The target is a YggU family protein from Blumeria: MFTTPYRKISAIKYIGNRILLQCQIKTGVAMVRSGIISVSDDQVKIGVIAQPRDSEANSEVCRVLSELFKCPMSDVEIVRGHKSRVKRLAIMQIGVKWGDNVEKITTEIRNKLEQAVNK

The starting nanobody (VHH), numbered sequentially along the chain like the target: QVQLVESGGGSAQPGGSLRLSCAVSGSIDNIQFVGWFRQAPGKQRELVARINAVLNLINYADSVKGRFTISRDNGWNTVYLQSNSLKPEDSAVYYCNVVALGRGGRGNDEYWGQGTQVTVSS

This is the structural model for those sequences.
């Protein structure tokens, strides 16, 4: 029986023209608590007003990220976990590659997310 | 209502420098990218330098790395391109470009200047 060890899921990845975020969604939060709740090494916790199983939760997650990264909703996609509290989100960064230093790029993405905590 | 107006173009000798400026008349909210493109006769418009305003990242075309520097003022009212060690191959019309999130969060708005000519003697 094959099992793949769970070792390399990072909260933030930058690949090509995409930002990939590993997110955990907390539903049913008050409006003042909606947005980025916390950023850890392996997940970005996002609060949304929508209730569990509300069809609006996915759209609200995408809206939170769209507003944070100043990009259209169409640039934000749930690539895994449409029906799960654990989701992988992709944010398209249309245009040219932002350099070869993935560590620096990832750090700037983390800084942006951390600056948005509780806002 | 929003206009981008380039200035600072002109003629230069090889090895010389020019500082291009792009003035934004009006206000642009939610800027994603600001940058400089160029187009030489018979060629496609190409990226020269671009700032990701959201992540504070800068990208340069390989042909200008180490010679050109993009910058901006604090309010994003003016974007600059310091163009050093100029070569005849840098001769082109240079365009300022801004990409911002459109009204209501729907799609992107792109703004282009009219361009400024840079001519480097061969």
């Amino acid at each position: 029986m094959f099992t793949t060890p769970y070792r390399k899921i990072s909260a933030i990845k930058y690949i090509g023209n995409r930002i990939l975020l590993q997110c955990q969604i907390k539903t049913g939060v008050a409006m003042v608590r909606s947005g980025i709740i916390s950023v850890s090494d392996d997940q970005v916790k996002i609060g949304v007003i929508a209730q569990p199983r509300d069809s609006e939760a996915n759209s609200e997650v995408c809206r939170v990220l769209s507003e944070l990264f100043k990009c259209p909703m169409s640039d934000v996609e749930i690539v895994r976990g449409h029906k799960s509290r654990v989701k992988r989100l992709a944010i398209m960064q249309i245009g040219v590659k932002w350099g070869d230093n993935v560590e620096k790029i990832t750090t700037e993405i983390r800084n942006k997310l951390e600056q948005a905590v509780n806002k | 209502q929003v206009q981008l107006v380039e200035s600072g173009g002109g003629s230069a000798q090889p090895g010389g420098s020019l500082r291009l400026s792009c003035a934004v008349s009006g206000s642009i909210d939610n800027i994603q990218f600001v940058g400089w493109f160029r187009q030489a006769p018979g060629k496609q418009r190409e990226l020269v330098a671009r700032i990701n305003a959201v992540l504070n990242l800068i990208n340069y075309a390989d042909s200008v790395k180490g010679r050109f520097t993009i910058s901006r003022d604090n309010g994003w009212n003016t974007v600059y391109l310091q163009s050093n060690s100029l070569k005849p191959e840098d001769s082109a019309v240079y365009y300022c470009n801004v990409v911002a999130l459109g009204r209501g969060g729907r799609g992107n708005d792109e703004y282009w200047g009219q361009g400024t000519q840079v001519t480097v003697s061969s």

All structures and binding effects here come from computation, not from measurement.

## Design 1: V54I

The binder's Val54, in CDR2, rests against the target's Phe69, Lys70 and Lys112, and V54I lengthens it by one carbon. The design ranks far lower than the starting nanobody, which remains the reference for comparison. No reliable binding pose emerges. The chemistry has hardly changed, so the site probably has little spare room.

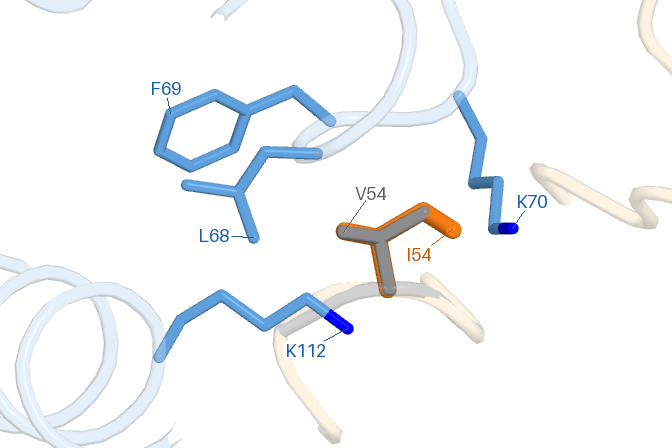
V54I beside the target's Phe69, Lys70 and Lys112, with the old side chain in gray, the new one in orange and target residues in blue. Here and below, any dashes link polar atoms that lie close in one sampled model; the text goes by what most predictions agree on, which may be fewer bonds.

## Design 2: G105Y

Gly105 in CDR3 only grazes the target's Pro72 and Met73. G105Y is predicted to improve binding and becomes the reference. The tyrosine lies against the target's Arg63, Glu67 and Met73 and hydrogen-bonds to Glu67, while its backbone forms a hydrogen bond with that of Met73. The gain likely comes from covering a helical surface that glycine, having no side chain, leaves unused.

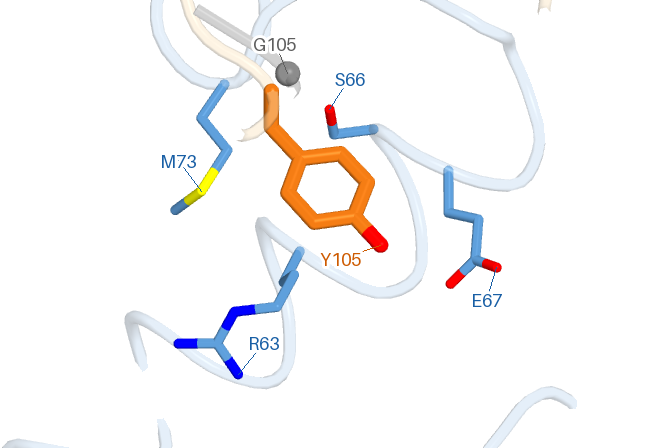
G105Y with the target's Arg63, Ser66, Glu67 and Met73.

## Design 3: N52L

Asn52 in CDR2 hydrogen-bonds to the target's Gln93 and touches Trp98. With N52L the design ranks lower, so asparagine stays. Leucine still reaches Trp98, but its side chain cannot form hydrogen bonds, and the binder's Asn30, Arg50 and Tyr105 each lose a contact. This spot may suit a polar group better than extra hydrocarbon.

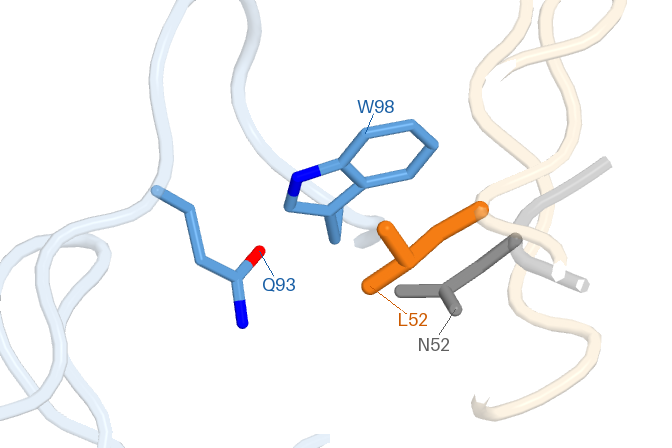
N52L with the target's Gln93 and Trp98.

## Design 4: F33W

Phe33 in CDR1 sits against the target's Trp98, and F33W enlarges its ring system. The design is predicted to bind much worse and is dropped. The pose shifts, with the new tryptophan meeting the target's Ile94 and Gly95 instead. The binder's Arg50 and Asn52 also come off Trp98, and Arg50 leaves Val96. The indole seems too large for the space that phenylalanine occupies.

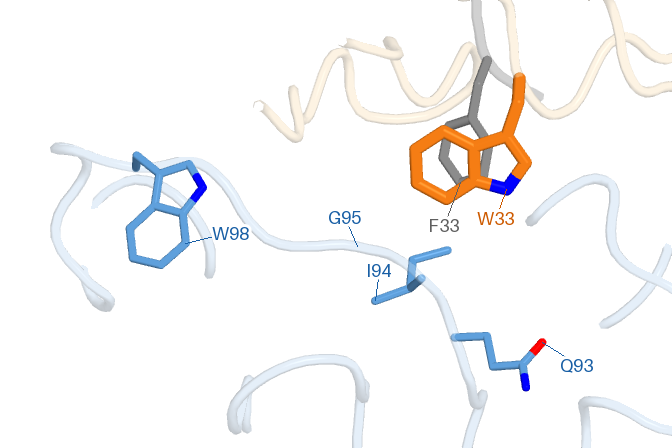
F33W with the target's Gln93, Ile94, Gly95 and Trp98.

## Design 5: R50K+L57A

Both mutations are in CDR2, where Arg50 contacts the target's Val96 and Trp98, and Leu57 contacts the target's Trp98, Ile105 and Glu108. The pair ranks far lower, and neither is kept. Lys50 just brushes Val96, Ala57 retains only Trp98, and the binder's Leu55 loses Glu108. Thinner packing around Trp98 and the nearby helix is a plausible cause, though the effects of the two mutations cannot be separated.

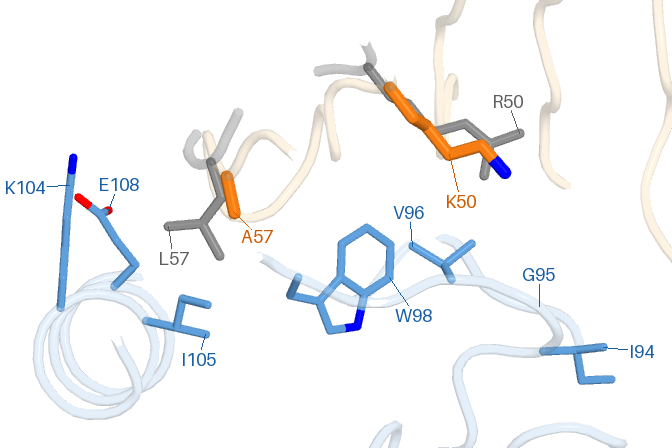
R50K+L57A with target residues including Val96, Trp98, Ile105 and Glu108.

## Design 6: I31F

Ile31 in CDR1 makes only glancing contact with the target's Lys70. I31F is predicted to bind better and is carried forward. Phenylalanine is just as marginal a partner for Lys70, and the neighboring Asn30 stops packing against that lysine, so the contacts do not explain the improvement.

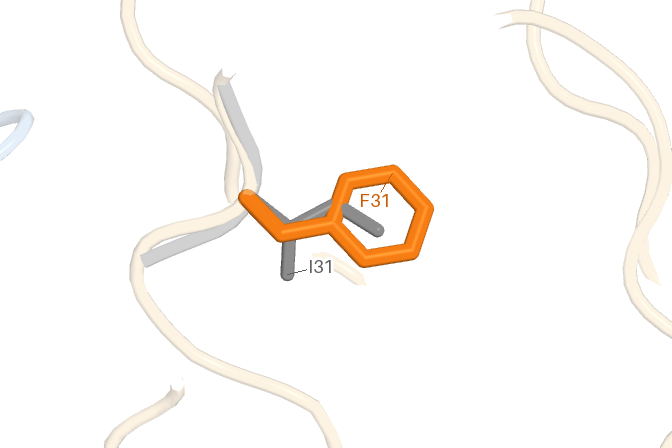
I31F, with no target residue near enough to be drawn.

## Design 7: I28T+N52S

Ile28 in CDR1 has no lasting contact with the target, while Asn52 bonds to the target's Gln93 and touches Trp98. Together, I28T+N52S rank higher and form the new reference.

Thr28 also stays off the target. Ser52 keeps Trp98 and gives up Gln93, which shows that the modelled interface can do without that bond. The binder's Gln32 and Arg50 gain hydrogen bonds to the target backbone at Lys70 and Gly95, respectively, as Arg50 leaves Trp98. A smaller residue at 52 may let its neighbors settle, but neither mutation can be credited alone.

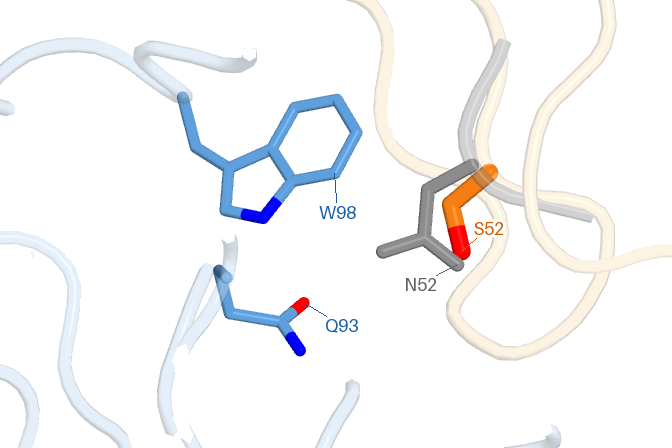
The N52S mutation with the target's Gln93 and Trp98.

## Design 8: Y105K

The binder's Tyr105 covers the target's Arg63, Glu67 and Met73, with a backbone hydrogen bond to Met73. Y105K is predicted to impair binding severely, so tyrosine stays. The lysine finds no stable partner, even with Glu67 available, and the binder's Gln32 loses its bond to the Lys70 backbone. A flexible, charged chain is probably a poor substitute for a broad ring, especially near the positive Arg63.

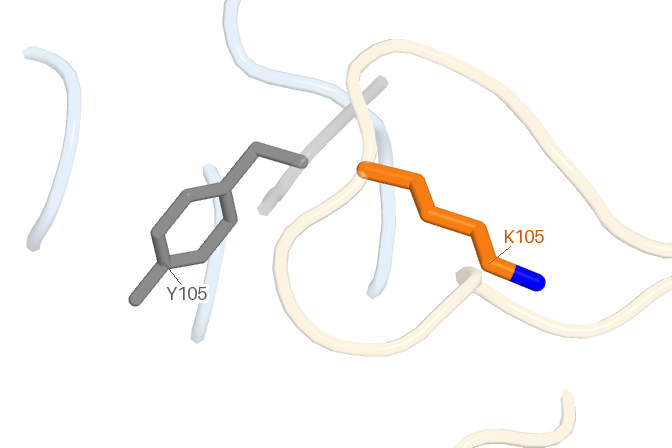
Y105K, with the old binder superposed on the new pose and no target residue near enough to be drawn.

## Design 9: R50F

Arg50 donates a hydrogen bond to the target's Gly95 backbone and leans on Val96. R50F ranks far below the reference and is discarded. Phenylalanine touches Val96, Lys97 and Trp98 but cannot make that bond, and the binder's Gln32 slips off the target's Cys71. Wider packing evidently does not compensate. Since lysine also fared poorly here, albeit alongside L57A, arginine's reach and hydrogen-bonding head may both matter.

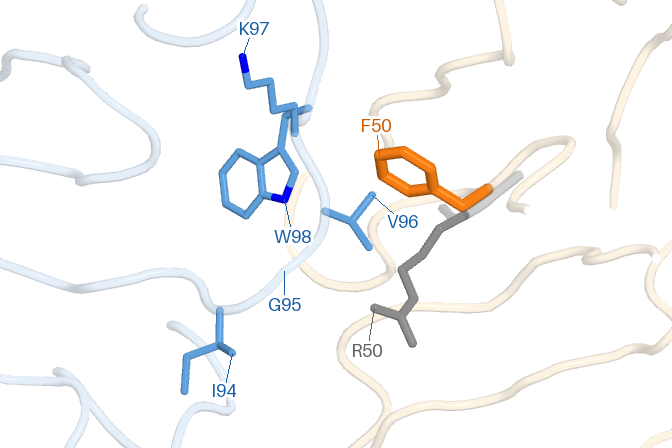
R50F beside the target's loop from Ile94 to Trp98.

## Design 10: L55Y

Leu55 in CDR2 nestles among the target's Phe69, Ile109 and Lys112. Swapping it for tyrosine is predicted to make binding much worse, and the reference is unchanged. The variant yields no dependable pose. This largely hydrophobic site between helices likely fits leucine closely and cannot take a longer, rigid ring with a polar tip.

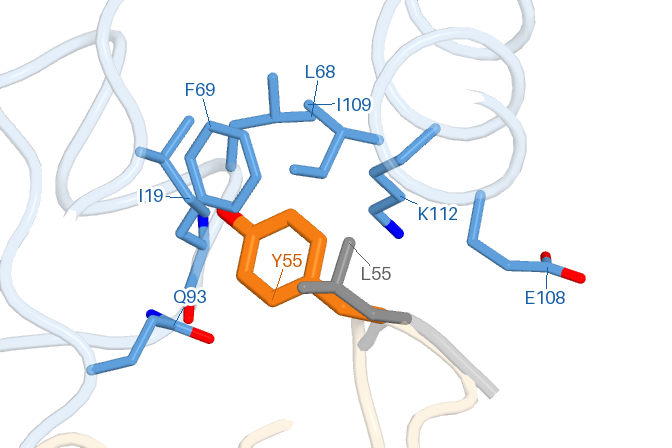
L55Y superposed on the reference pose, with target residues including Phe69, Ile109 and Lys112.

## Design 11: F33I

In the current reference, Phe33 touches both Val96 and Trp98 of the target. The F33I design ranks lower and is set aside. Isoleucine holds only Trp98. The binder's Arg50 regains Trp98, but Arg50 and Asn59 lose their hydrogen bonds to the target backbone, and Gln32 loses Cys71. Taken with F33W, this suggests that the site prefers a flat ring of phenylalanine's size.

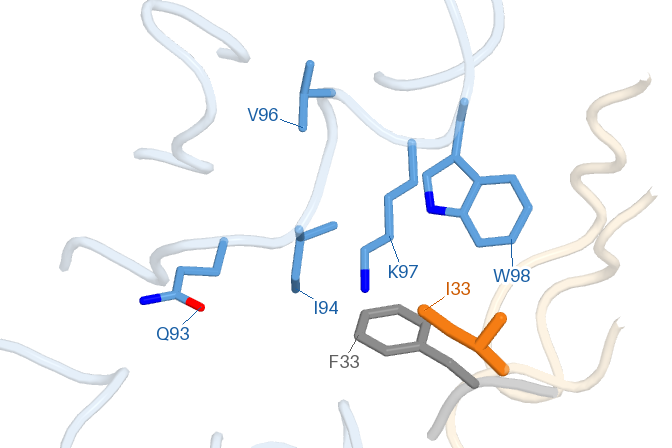
F33I with target residues including Val96, Lys97 and Trp98.

## Design 12: S52V

Ser52 lies against the target's Trp98, and S52V makes it branched and nonpolar. The mutation is predicted to impair binding sharply and is not kept. Valine has no persistent target contact, the binder's Phe33 loses both Val96 and Trp98, and Gln32 loses Cys71. Branching close to the backbone may crowd the residues that gather around Trp98.

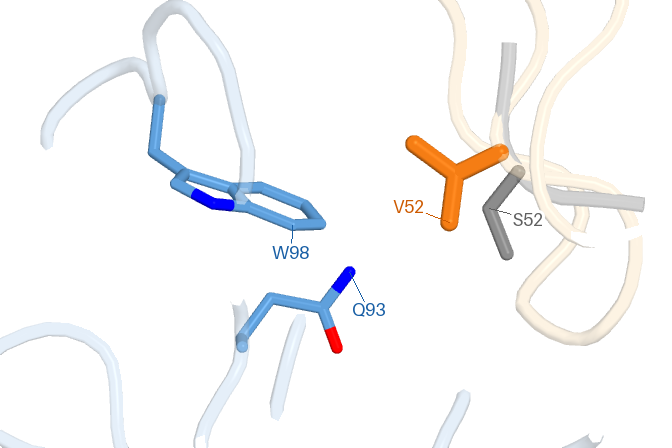
S52V with the target's Gln93 and Trp98.

## Design 13: S52N+Y105L

This design restores asparagine at Ser52, which touches the target's Trp98, and puts leucine at Tyr105, which covers Arg63, Glu67 and Met73. It is predicted to bind worse, so the reference stands.

Asn52 recovers the Gln93 hydrogen bond, and Leu105 keeps tyrosine's partners and backbone bond. However, the binder's Gln32 and Arg50 lose the hydrogen bonds they gained in design 7. That loss may explain the decline, but it cannot be assigned to either mutation.

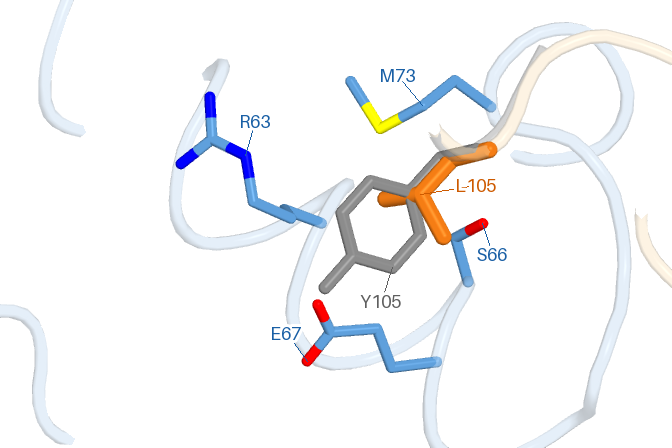
The Y105L mutation with the target's Arg63, Ser66, Glu67 and Met73.

## Design 14: S52T

S52T adds a methyl group to the serine beside the target's Trp98 while preserving its hydroxyl. The design ranks far lower, and serine stays. Threonine itself still touches Trp98, but the binder's Phe33 no longer does, and Leu57 loses the target's Glu108. Threonine and valine both branch at the beta carbon and both cost Phe33 its Trp98 contact, which points to shape as the problem.

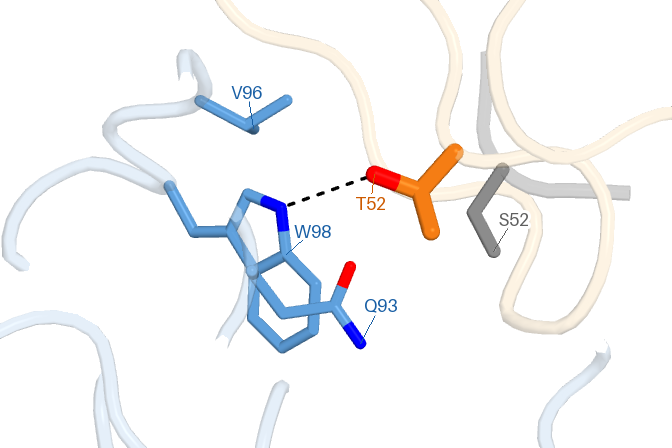
S52T with the target's Gln93, Val96 and Trp98.

## Design 15: Y105R

Here arginine replaces the binder's Tyr105 over the target's Arg63, Glu67 and Met73. Y105R is predicted to bind far worse and is dropped. It forms a salt bridge with Glu67 and keeps the backbone bond to Met73, but no longer packs against Arg63 or Met73. The binder's Gln32 also loses its Lys70 hydrogen bond. As with lysine, a positive charge seems unable to make up for lost surface coverage.

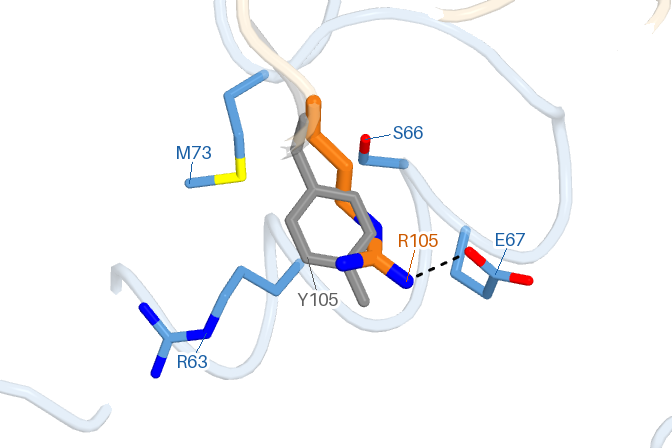
Y105R with the target's Arg63, Ser66, Glu67 and Met73.

## Design 16: L55D

L55D places a short, acidic side chain where Leu55 meets the target's Phe69, Ile109 and Lys112. It ranks far below the reference, which keeps leucine. No convincing pose is found. Although Lys112 could in principle pair with aspartate, burying a charge against Phe69 and Ile109 is probably too costly, and the target's Glu108 is also close.

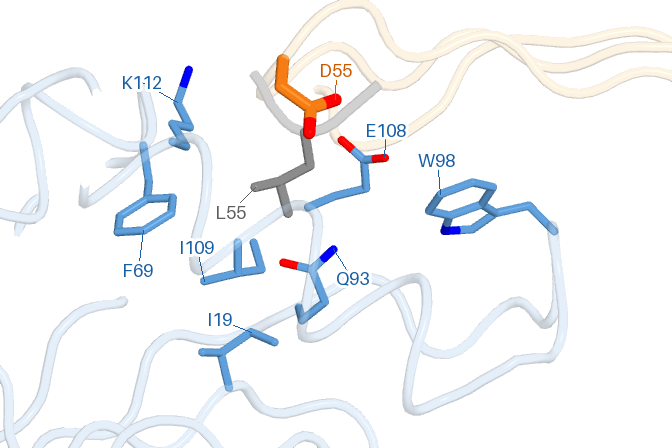
L55D with target residues including Phe69, Glu108, Ile109 and Lys112.

## Design 17: N56Y

Asn56 in CDR2 only skims the target's Glu108. N56Y is predicted to impair binding and is not adopted. The tyrosine makes no consistent target contact, and the binder's Gln32 loses its bond to the Lys70 backbone. The local contacts offer little explanation, so an indirect effect on the loop is possible.

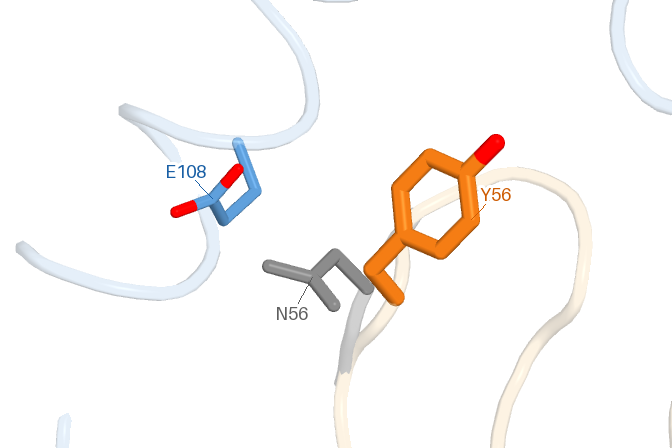
N56Y with the target's Glu108.

## Design 18: V54K

Val54 still sits against the target's Phe69, Lys70 and Lys112, and V54K makes it long and positive. The design ranks far lower, leaving the reference in place. As with isoleucine, there is no trustworthy pose. Both replacements are larger than valine, which suggests a tight site, and the two target lysines probably add charge repulsion.

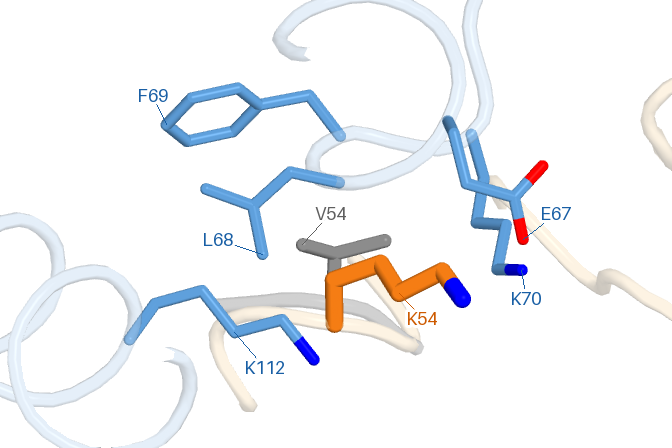
V54K superposed on the reference pose, with target residues including Phe69, Lys70 and Lys112.

## The final design and the target's preferences

The best overall is design 7, which carries I28T+I31F+N52S+G105Y. It ranks far higher than the starting nanobody, and its interface is predicted with confidence.

Final sequence: QVQLVESGGGSAQPGGSLRLSCAVSGSTDNFQFVGWFRQAPGKQRELVARISAVLNLINYADSVKGRFTISRDNGWNTVYLQSNSLKPEDSAVYYCNVVALGRGYRGNDEYWGQGTQVTVSS

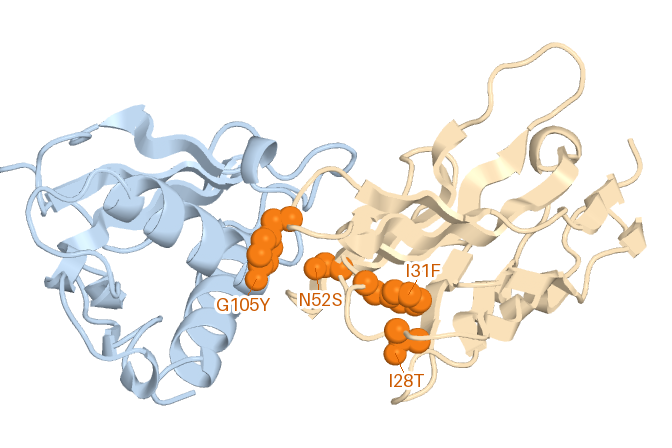
The final complex, with the target in pale blue, the binder in pale orange and the side chains that differ from the start as orange spheres.

Around the target's Val96 and Trp98, the predictions favor a medium aromatic ring at binder position 33, arginine at 50 and a small, unbranched serine at 52. The binder's Leu57 links Trp98 to the adjacent helix. At the target's Phe69, Ile109 and Lys112, they favor compact aliphatic residues, Val54 and Leu55. Over Arg63, Glu67 and Met73, they favor a broad, uncharged side chain at binder position 105, with tyrosine the best of those tried.

Hydrogen bonds to the target backbone also look worth preserving: Gln32 to Lys70, Arg50 to Gly95, Asn59 to Lys97 and Tyr105 to Met73. The binder's Leu101 and Asn108 add packing at Pro72, though neither is varied. Thr28 and Phe31 are retained without an evident interface role.

The predictions argue against extra bulk at binder positions 33, 54 and 55, beta-branching at 52, a hydrophobic ring at 50, and charge at 54, 55 or 105, even where an opposite charge on the target lies within reach.